The target is SMU_442, a bacterial protein of the UPF0310 family, and the binder is a nanobody.

Target sequence: MVKFWVGVVSENHVKRGVDGGFCQVCHGKGGPLRRMKKGDYLLYYSPKIALDSNQKLQAFTAAGKMKDDRVYQFEMAPDFIPFRRDVEYYRSVQPCPIETARQHPDWKTYASQLRYGHFEVSRDFFMYIFNAMKLE

Starting nanobody: EVQLVESGGGLVQPGGSLRLSCVGSGRLSKRYYVGWYRQAPGQEPEFLARIYLRGFTIYADSVKGRFTISRDLAKSTVYLQMDYLKPEDTAVYYCNAVGFRYSVNAWGQGTQVTVSS

Here is the predicted structure of the unmutated complex.
Amino acid sequence: MVKFWVGVVSENHVKRGVDGGFCQVCHGKGGPLRRMKKGDYLLYYSPKIALDSNQKLQAFTAAGKMKDDRVYQFEMAPDFIPFRRDVEYYRSVQPCPIETARQHPDWKTYASQLRYGHFEVSRDFFMYIFNAMKLE
Amino acid sequence: EVQLVESGGGLVQPGGSLRLSCVGSGRLSKRYYVGWYRQAPGQEPEFLARIYLRGFTIYADSVKGRFTISRDLAKSTVYLQMDYLKPEDTAVYYCNAVGFRYSVNAWGQGTQVTVSS
């Protein structure tokens, strides 16, 4: 059964992942990535524009589908070799503010899970946010 | 490729107002979101505001309540209304357009805003 996931990642890192066709979550940990299967969906929530910034964004910023089951490491720096998975990202989307999510009846449940950085959501919630993000 | 031109800068007294414009050479299409940044000499660029195609806006805390970003899609123009200006708002102001593929990124040449007595 296909699962739907939210990852909590700053907008600047989402941008790198969309351009490179990959995802990283939970500061580069492999465990969260291994819970997803090929064909599962990922929705990014970005609390901030950049990890090292105080500038809030508080919006869902990208969505995609897991391309395969391969979890691999990529050296970004000598001391930072995060785990990645490849993602097919939707191209015709725009950020959806958190205020839209708050209108969904399940939001109270998911709001408490944002601090975990990666968690499963219902198909209904995922599609609700994704439809608000679609441009076409 | 989109080209951007900022205008509306100038000298203003503290407490005054200015309205900056950012005009795109092509249409600022449905596929770009537009923001404003500023940079004072010797400082890093500071994010100010951004507007998305469906009207969603975000603001830096330093300007929230004083600055308002808006757009006119028919004129391919994005505005920054700046009220209650302070000397610390003195900087070169840049607009920036980003496509949905984040690698598409365009900057204007900037417009000077000076707030002084």
């Amino acid at each position: 059964m296909v699962k739907f996931w939210v990852g909590v990642v700053s907008e600047n890192h989402v941008k790198r992942g969309v351009d490179g066709g990959f995802c990283q979550v939970c500061h580069g940990k492999g465990g969260p990535l291994r819970r997803m299967k090929k064909g599962d969906y990922l929705l990014y929530y970005s609390p901030k524009i950049a990890l090292d910034s105080n500038q809030k964004l508080q919006a869902f910023t990208a969505a995609g589908k897991m391309k395969d089951d391969r979890v691999y490491q990529f050296e970004m720096a000598p001391d930072f070799i995060p785990f990645r998975r490849d993602v097919e990202y939707y191209r015709s989307v725009q950020p959806c503010p958190i205020e839209t999510a708050r209108q969904h009846p399940d939001w109270k449940t998911y709001a408490s899970q944002l601090r975990y950085g990666h968690f499963e959501v219902s198909r209904d919630f995922f599609m609700y946010i994704f439809n608000a993000m679609k441009l076409e | 490729e989109v080209q951007l031109v900022e205008s509306g800068g100038g000298l203003v007294q503290p407490g005054g107002s200015l309205r900056l414009s950012c005009v795109g050479s092509g249409r600022l299409s449905k596929r770009y979101y537009v923001g404003w940044y500023r940079q004072a000499p010797g400082q890093e660029p500071e994010f100010l505001a951004r507007i998305y195609l469906r009207g969603f806006t975000i603001y830096a805390d330093s300007v929230k309540g004083r600055f308002t970003i808006s757009r006119d899609l028919a004129k391919s123009t994005v505005y920054l209304q700046m009220d209650y200006l302070k000397p610390e708002d003195t900087a070169v102001y840049y607009c920036n357009a980003v496509g949905f593929r984040y690698s598409v990124n365009a900057w204007g040449q900037g417009t000077q805003v000076t707030v002084s007595s």

The site spans the target's helical residues Glu11, Lys15, Arg16 and Asp19, strand residues Ala59 and Thr61, and loops bearing Ile49, Gln55 to Leu57, Ser92 to Pro97, and Leu135. Every structure and effect described here is computed, not measured. Numbering is sequential along each chain rather than by an antibody scheme. Substitutions are always in the nanobody, and each variant is built on and compared with the baseline, the best design so far.

## Variant 1

Would I regret ordering Arg31→Tyr + Leu53→Asp + Arg54→Asp? Probably, as predicted binding gets worse. In CDR2, Leu53 lies against the target's Gln94 and Leu135, and Arg54 hydrogen-bonds to the target backbone at Ala132 and Lys134. Arg31, in CDR1, has no steady partner. The variant cannot be placed reliably, perhaps because aspartates suit neither a leucine surface nor backbone carbonyls.

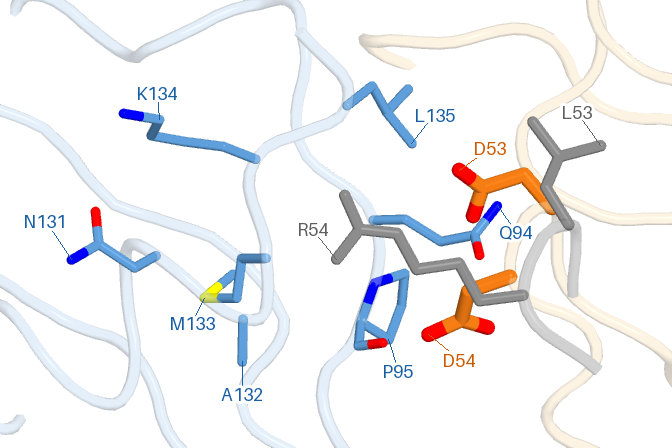
Leu53→Asp + Arg54→Asp overlaid on the baseline pose near Gln94, Lys134 and Leu135, with old side chains gray, new ones orange and target residues blue. The close-ups each come from a single predicted structure, whose polar contacts are dashed; only those that persist from model to model count as bonds in the text.

## Variant 2

Could Tyr52→Arg cost the binder some grip? Yes, the predicted grip loosens. This CDR2 tyrosine hydrogen-bonds to the target's Glu11 and rests on Pro95. Arginine could in principle pair with glutamate, but no dependable pose emerges, suggesting that the ring's fit matters.

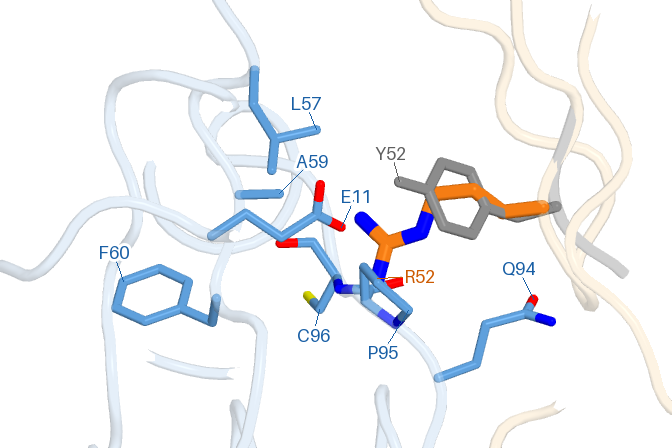
Tyr52→Arg overlaid on the baseline pose near the target's Glu11 and Pro95.

## Variant 3

Would you call the binder stronger or weaker with Arg54→Asn + Val98→Leu + Phe100→Tyr? Much stronger, by prediction. Asn54 trades arginine's bonds to the target's Ala132 and Lys134 for one to the Pro95 backbone. In CDR3, Leu98 grazes the target's Lys15, where valine had no steady contact. Tyr100 leaves the target's Leu135 to lie against Val18 and Arg91 and bond to the backbones of Lys15 and Tyr90. The extra hydrogen bonding may help, though no substitution can be credited alone. All three enter the baseline.

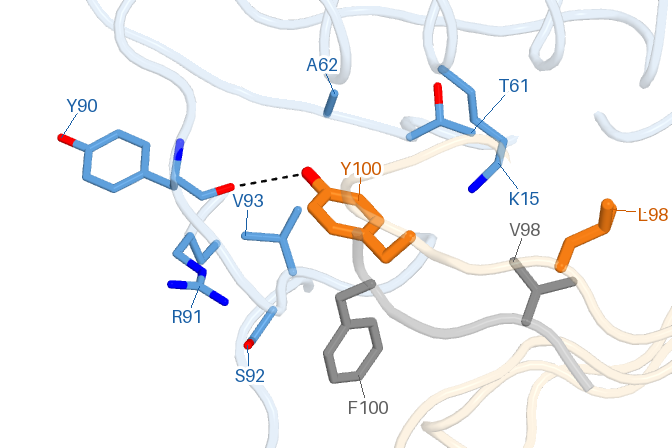
Val98→Leu + Phe100→Tyr with the target's Lys15, Tyr90 and Arg91.

## Variant 4

Is the interaction likely to be reinforced by Phe56→Gln? No, it is predicted to be badly undermined. This CDR2 ring covers the target's Leu57, Pro95 and Pro97. Flexible, polar glutamine is probably a poor cover for that nonpolar patch, and the variant finds no reliable pose.

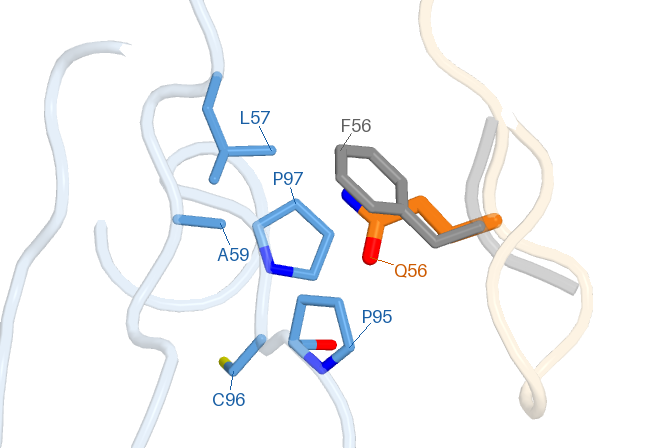
Phe56→Gln overlaid on the baseline pose near the target's Leu57, Pro95 and Pro97.

## Variant 5

Does Ile58→Phe represent an improvement in binding? No, the prediction is a large regression. Ile58, in CDR2, nestles against the target's Leu57, and with phenylalanine the pose becomes uncertain. Both side chains are hydrophobic, so size or shape is the likelier problem.

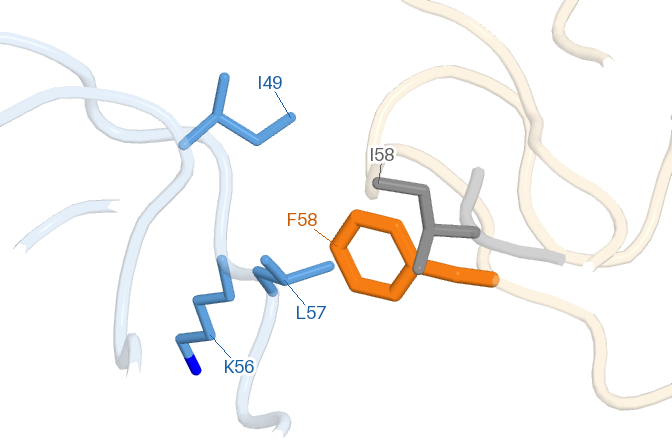
Ile58→Phe beside the target's Ile49, Lys56 and Leu57.

## Variant 6

Is Arg50→Phe an order I would regret? Probably, since modelled binding gets far worse. Arg50, in CDR2, forms a salt bridge with the target's Glu11. Phenylalanine offers neither a charge nor a hydrogen-bond donor, which plausibly explains why no convincing complex forms.

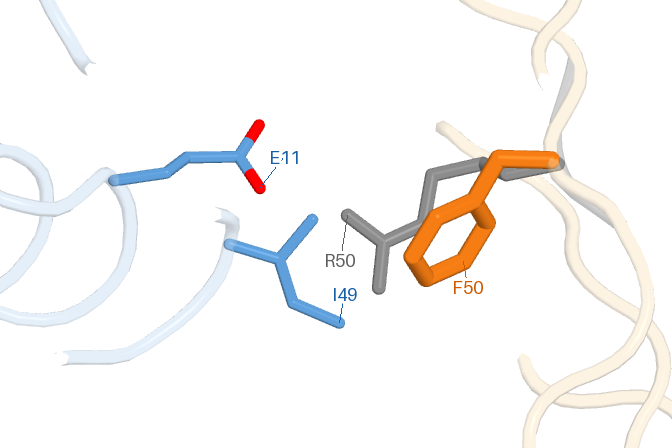
Arg50→Phe overlaid on the baseline pose near the target's Glu11 and Ile49.

## Variant 7

Could Asn54→Leu + Phe56→Val + Ser103→Lys weaken the binder's hold? Yes, the computed hold loosens sharply, with no trustworthy pose. Leucine cannot make Asn54's side-chain bond to the target's Pro95 backbone, and valine offers the Leu57 patch less surface. In CDR3, Ser103 hydrogen-bonds to the target's Asp19 through both backbone and side chain, a fit that lysine may spoil despite its favorable charge. Any of these could be responsible.

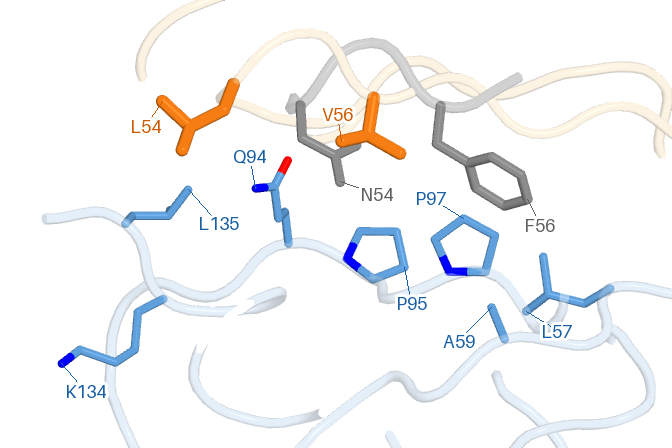
Asn54→Leu + Phe56→Val among the target's Leu57, Gln94, Pro95 and Pro97.

## Variant 8

Does Ser103→Asp make a stronger or weaker binder? A much weaker one, in the model. Serine's hydrogen bonds to the target's Asp19 give way to glancing contact with Asp19 and Lys15, and the binder's Tyr100 loses its backbone bond to Lys15. Repulsion between the two aspartates is a likely contributor.

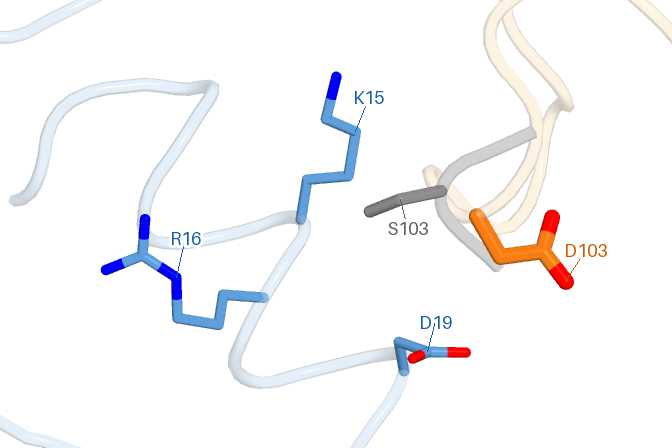
Ser103→Asp near the target's Lys15, Arg16 and Asp19.

## Variant 9

Is Tyr52→Arg + Phe56→Gln + Leu98→Asn likely to reinforce the interaction? No, it is expected to undermine it severely. Both rings that cover the target's Leu57 and Pro95 are removed, and no dependable pose remains. Each of those substitutions has already hurt alone, so little can be learned about position 98, where leucine only brushes the target's Lys15.

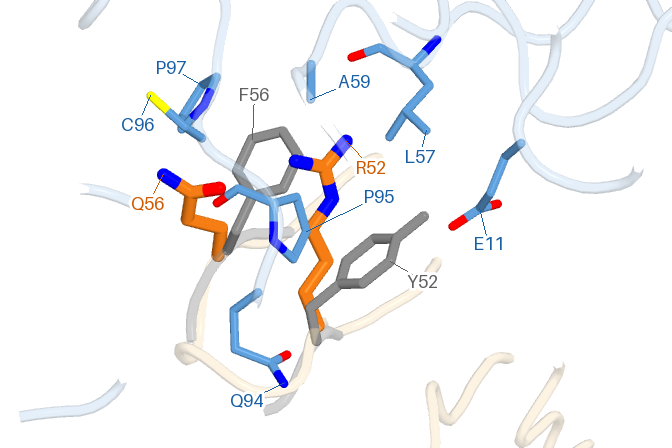
Tyr52→Arg + Phe56→Gln overlaid on the baseline pose near the target's Glu11, Leu57 and Pro95.

## Variant 10

Does Arg31→Phe improve binding to the target? Yes, it is a predicted improvement. Neither side chain touches the target steadily, but the neighboring Tyr32 now hydrogen-bonds to the target's Glu11 and lies against Lys15 and Gln94. The binder's Tyr100 gives up its Lys15 bond and sits by the target's Ser92, bonding to Gln94. The benefit seems indirect, perhaps through a repositioned CDR1. Phe31 joins the baseline.

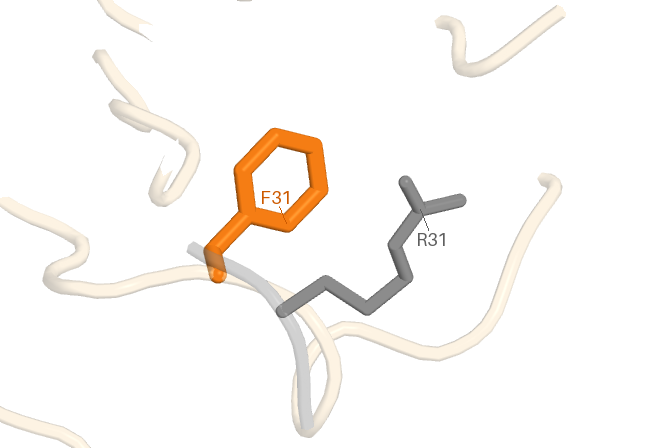
Arg31→Phe, with no target residue close enough to be drawn.

## Variant 11

Would ordering Tyr32→Arg + Asn54→Arg + Leu98→Val be a cause for regret? Not really, as predicted binding is about the same. Arg32 replaces tyrosine's contacts with a backbone bond to the target's Gln94, Arg54 again reaches Ala132 and Lys134, and Val98 loses touch with Lys15. The binder's Tyr102 takes over from Tyr52 in bonding to the target's Glu11. Gains may offset losses, and the baseline is kept.

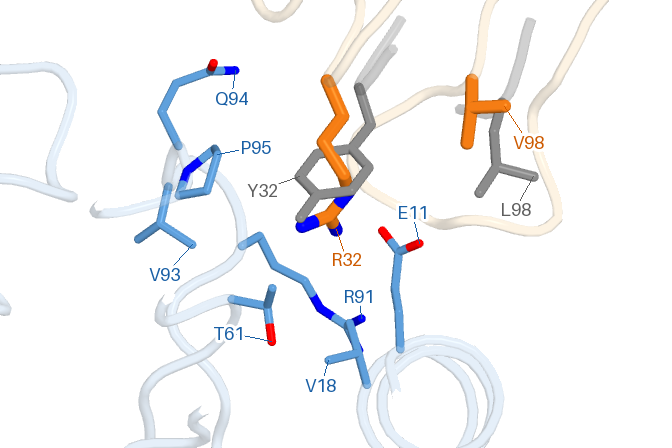
Tyr32→Arg + Leu98→Val near the target's Glu11, Gln94 and Pro95.

## Variant 12

Could Tyr52→Arg cost grip now that the baseline has changed? Yes, the modelled grip loosens greatly. Here the tyrosine bonds to the target's Glu11 and presses against Glu11, Leu57 and Pro95. Arginine again yields no reliable pose, strengthening the inference that a complementary charge cannot replace this ring.

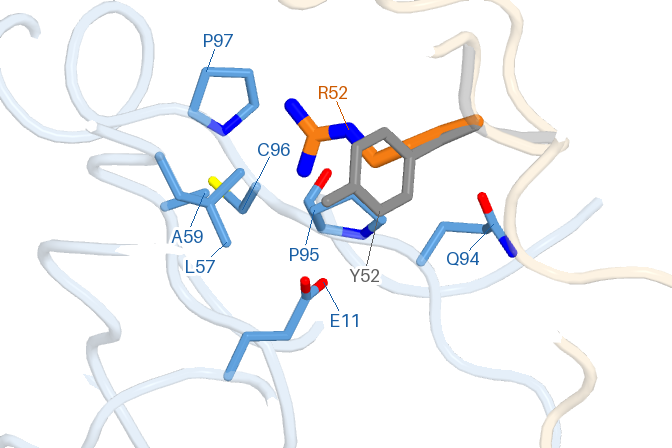
Tyr52→Arg overlaid on the baseline pose near the target's Glu11, Leu57 and Pro95.

## Variant 13

With Tyr102→Glu, would you call the binder stronger or weaker? Neither, as predicted binding is comparable. This CDR3 tyrosine lies on the target's Lys15 and Arg16 and makes a backbone bond to Asp19, whereas glutamate merely skims Asp19. The contacts do not explain why that loss is tolerated. The baseline keeps tyrosine.

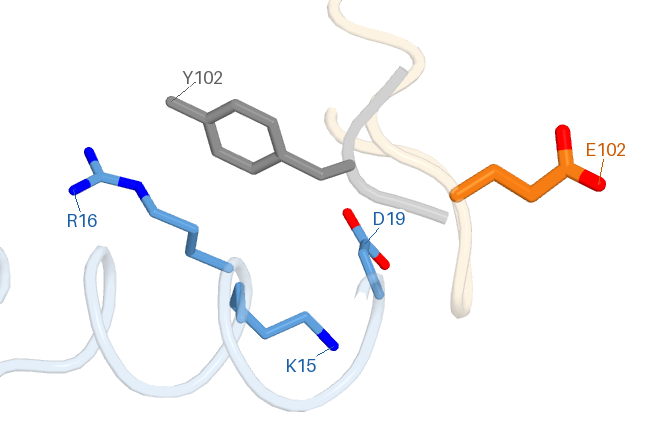
Tyr102→Glu beside the target's Lys15, Arg16 and Asp19.

## Variant 14

Would Tyr32→Asn + Arg50→Phe + Leu98→Asp reinforce the interaction? No, the prediction has it greatly undermined, with no credible pose. Tyr32's hydrogen bond and Arg50's salt bridge to the target's Glu11 are removed together, while an acid replaces the leucine near Lys15. Arg50→Phe was very damaging alone and may be explanation enough.

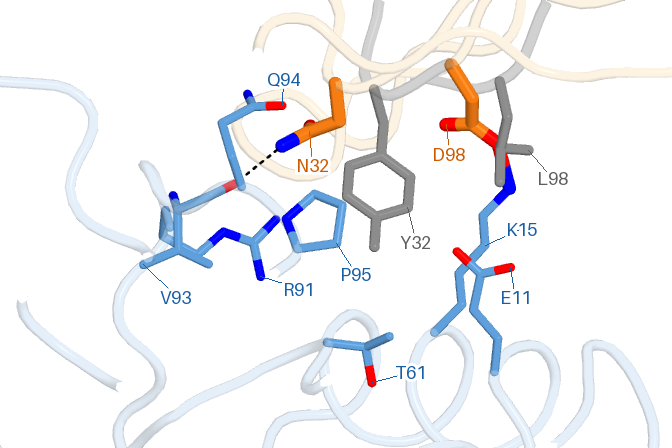
Tyr32→Asn + Leu98→Asp near the target's Glu11, Lys15 and Gln94.

## Variant 15

Is Tyr32→Arg + Phe56→Glu + Arg101→His an improvement? No, it is a large computed regression, and the pose is uncertain. Arg32 was tolerated in variant 11, and Arg101, in CDR3, only grazes the target's Asp19. Suspicion therefore falls on Glu56, which puts a charge where a ring covered the target's Leu57, Pro95 and Pro97.

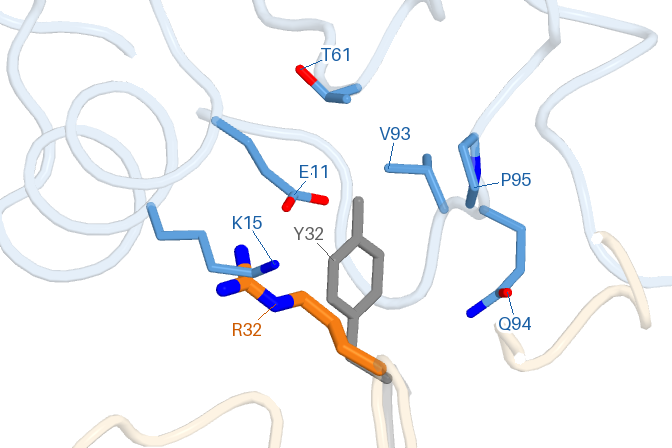
Tyr32→Arg overlaid on the baseline pose near the target's Glu11, Lys15 and Gln94.

## Variant 16

Might I regret ordering Tyr32→Phe + Arg50→Tyr + Tyr102→Phe? Probably, because binding is expected to be far worse. Phe102 keeps the backbone bond to the target's Asp19, and Phe32 still rests on Pro95. However, Phe32 has no hydroxyl for the target's Glu11, and Tyr50 makes only faint contact with Glu11 and Ile49. Given variant 6, the lost salt bridge is the leading suspect.

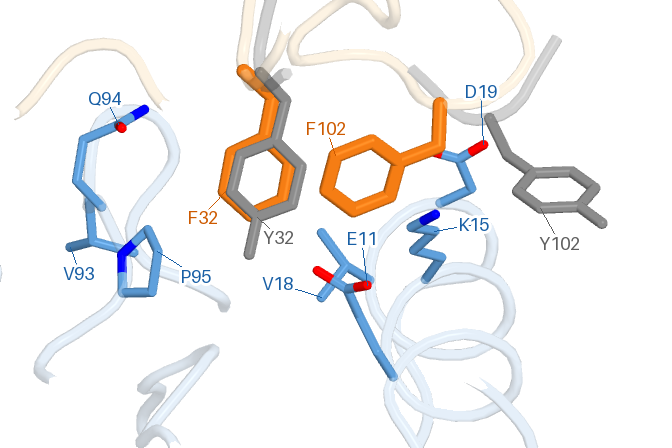
Tyr32→Phe + Tyr102→Phe with the target's Glu11, Lys15, Asp19 and Pro95.

## Variant 17

Could Tyr32→Arg + Tyr100→Phe + Val104→Ile cost the binder some grip? Yes, its predicted grip loosens. Arg32 trades tyrosine's contacts for bonds to the target backbone at Thr61 and Val93. Phe100 lies against the target's Ser92, Gln94 and Leu135 but loses the hydrogen bond to Gln94. Position 104, in CDR3, has no steady contact either way. Since variant 11 tolerated Arg32, the missing hydroxyl at 100 may matter, though it is not tested alone.

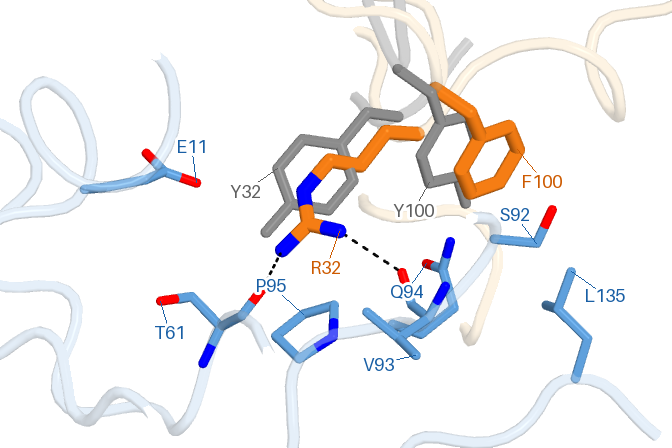
Tyr32→Arg + Tyr100→Phe near the target's Thr61, Val93, Gln94 and Leu135.

## Variant 18

Would Phe56→Trp give a stronger or weaker binder? Neither, as the two are comparable in the model. Tryptophan keeps the contacts with the target's Leu57, Pro95 and Pro97 and adds Ala59. The patch apparently accepts a larger aromatic ring without rewarding it, and phenylalanine stays.

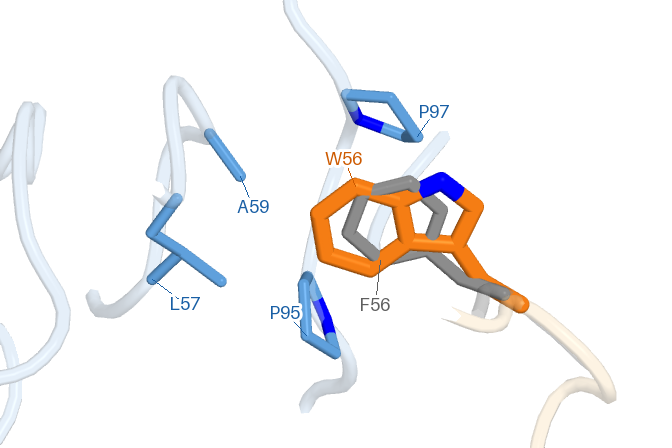
Phe56→Trp against the target's Leu57, Ala59, Pro95 and Pro97.

## What this target asks of a binder

The best design is variant 10, carrying Arg31→Phe + Arg54→Asn + Val98→Leu + Phe100→Tyr. It is predicted to bind far better than the starting nanobody, with a confidently modelled interface.

Final nanobody: EVQLVESGGGLVQPGGSLRLSCVGSGRLSKFYYVGWYRQAPGQEPEFLARIYLNGFTIYADSVKGRFTISRDLAKSTVYLQMDYLKPEDTAVYYCNALGYRYSVNAWGQGTQVTVSS

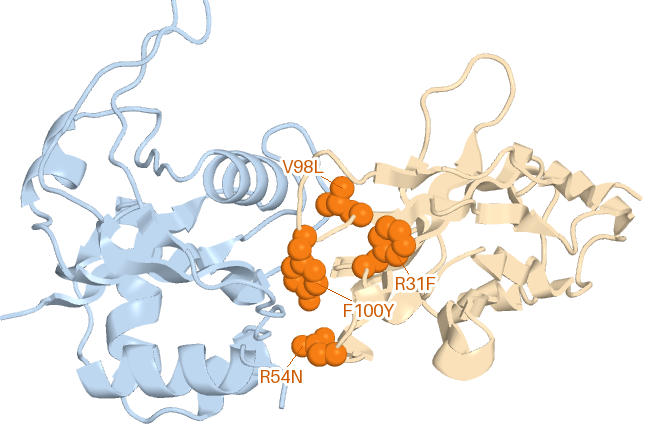
The final complex, with the target pale blue, the binder pale orange and side chains that differ from the start shown as orange spheres.

The predictions favor an interface built around CDR2. They call for arginine at binder position 50 to pair with the target's Glu11, tyrosine at 52 to span Glu11, Leu57 and Pro95, a large aromatic at 56 over Leu57 and the two prolines, and a compact isoleucine at 58. In CDR3 they favor a small hydrogen-bonding serine at 103 for the target's Asp19 and, less certainly, tyrosine at 100 for Gln94. Phenylalanine at 31 appears to help indirectly, by bringing the binder's Tyr32 onto the target. Positions 32, 54, 98 and 102 allow some variation.

The same predictions argue against aromatics at 50, arginine at 52, polar or charged side chains at 56, a bulky ring at 58 and an acid at 103.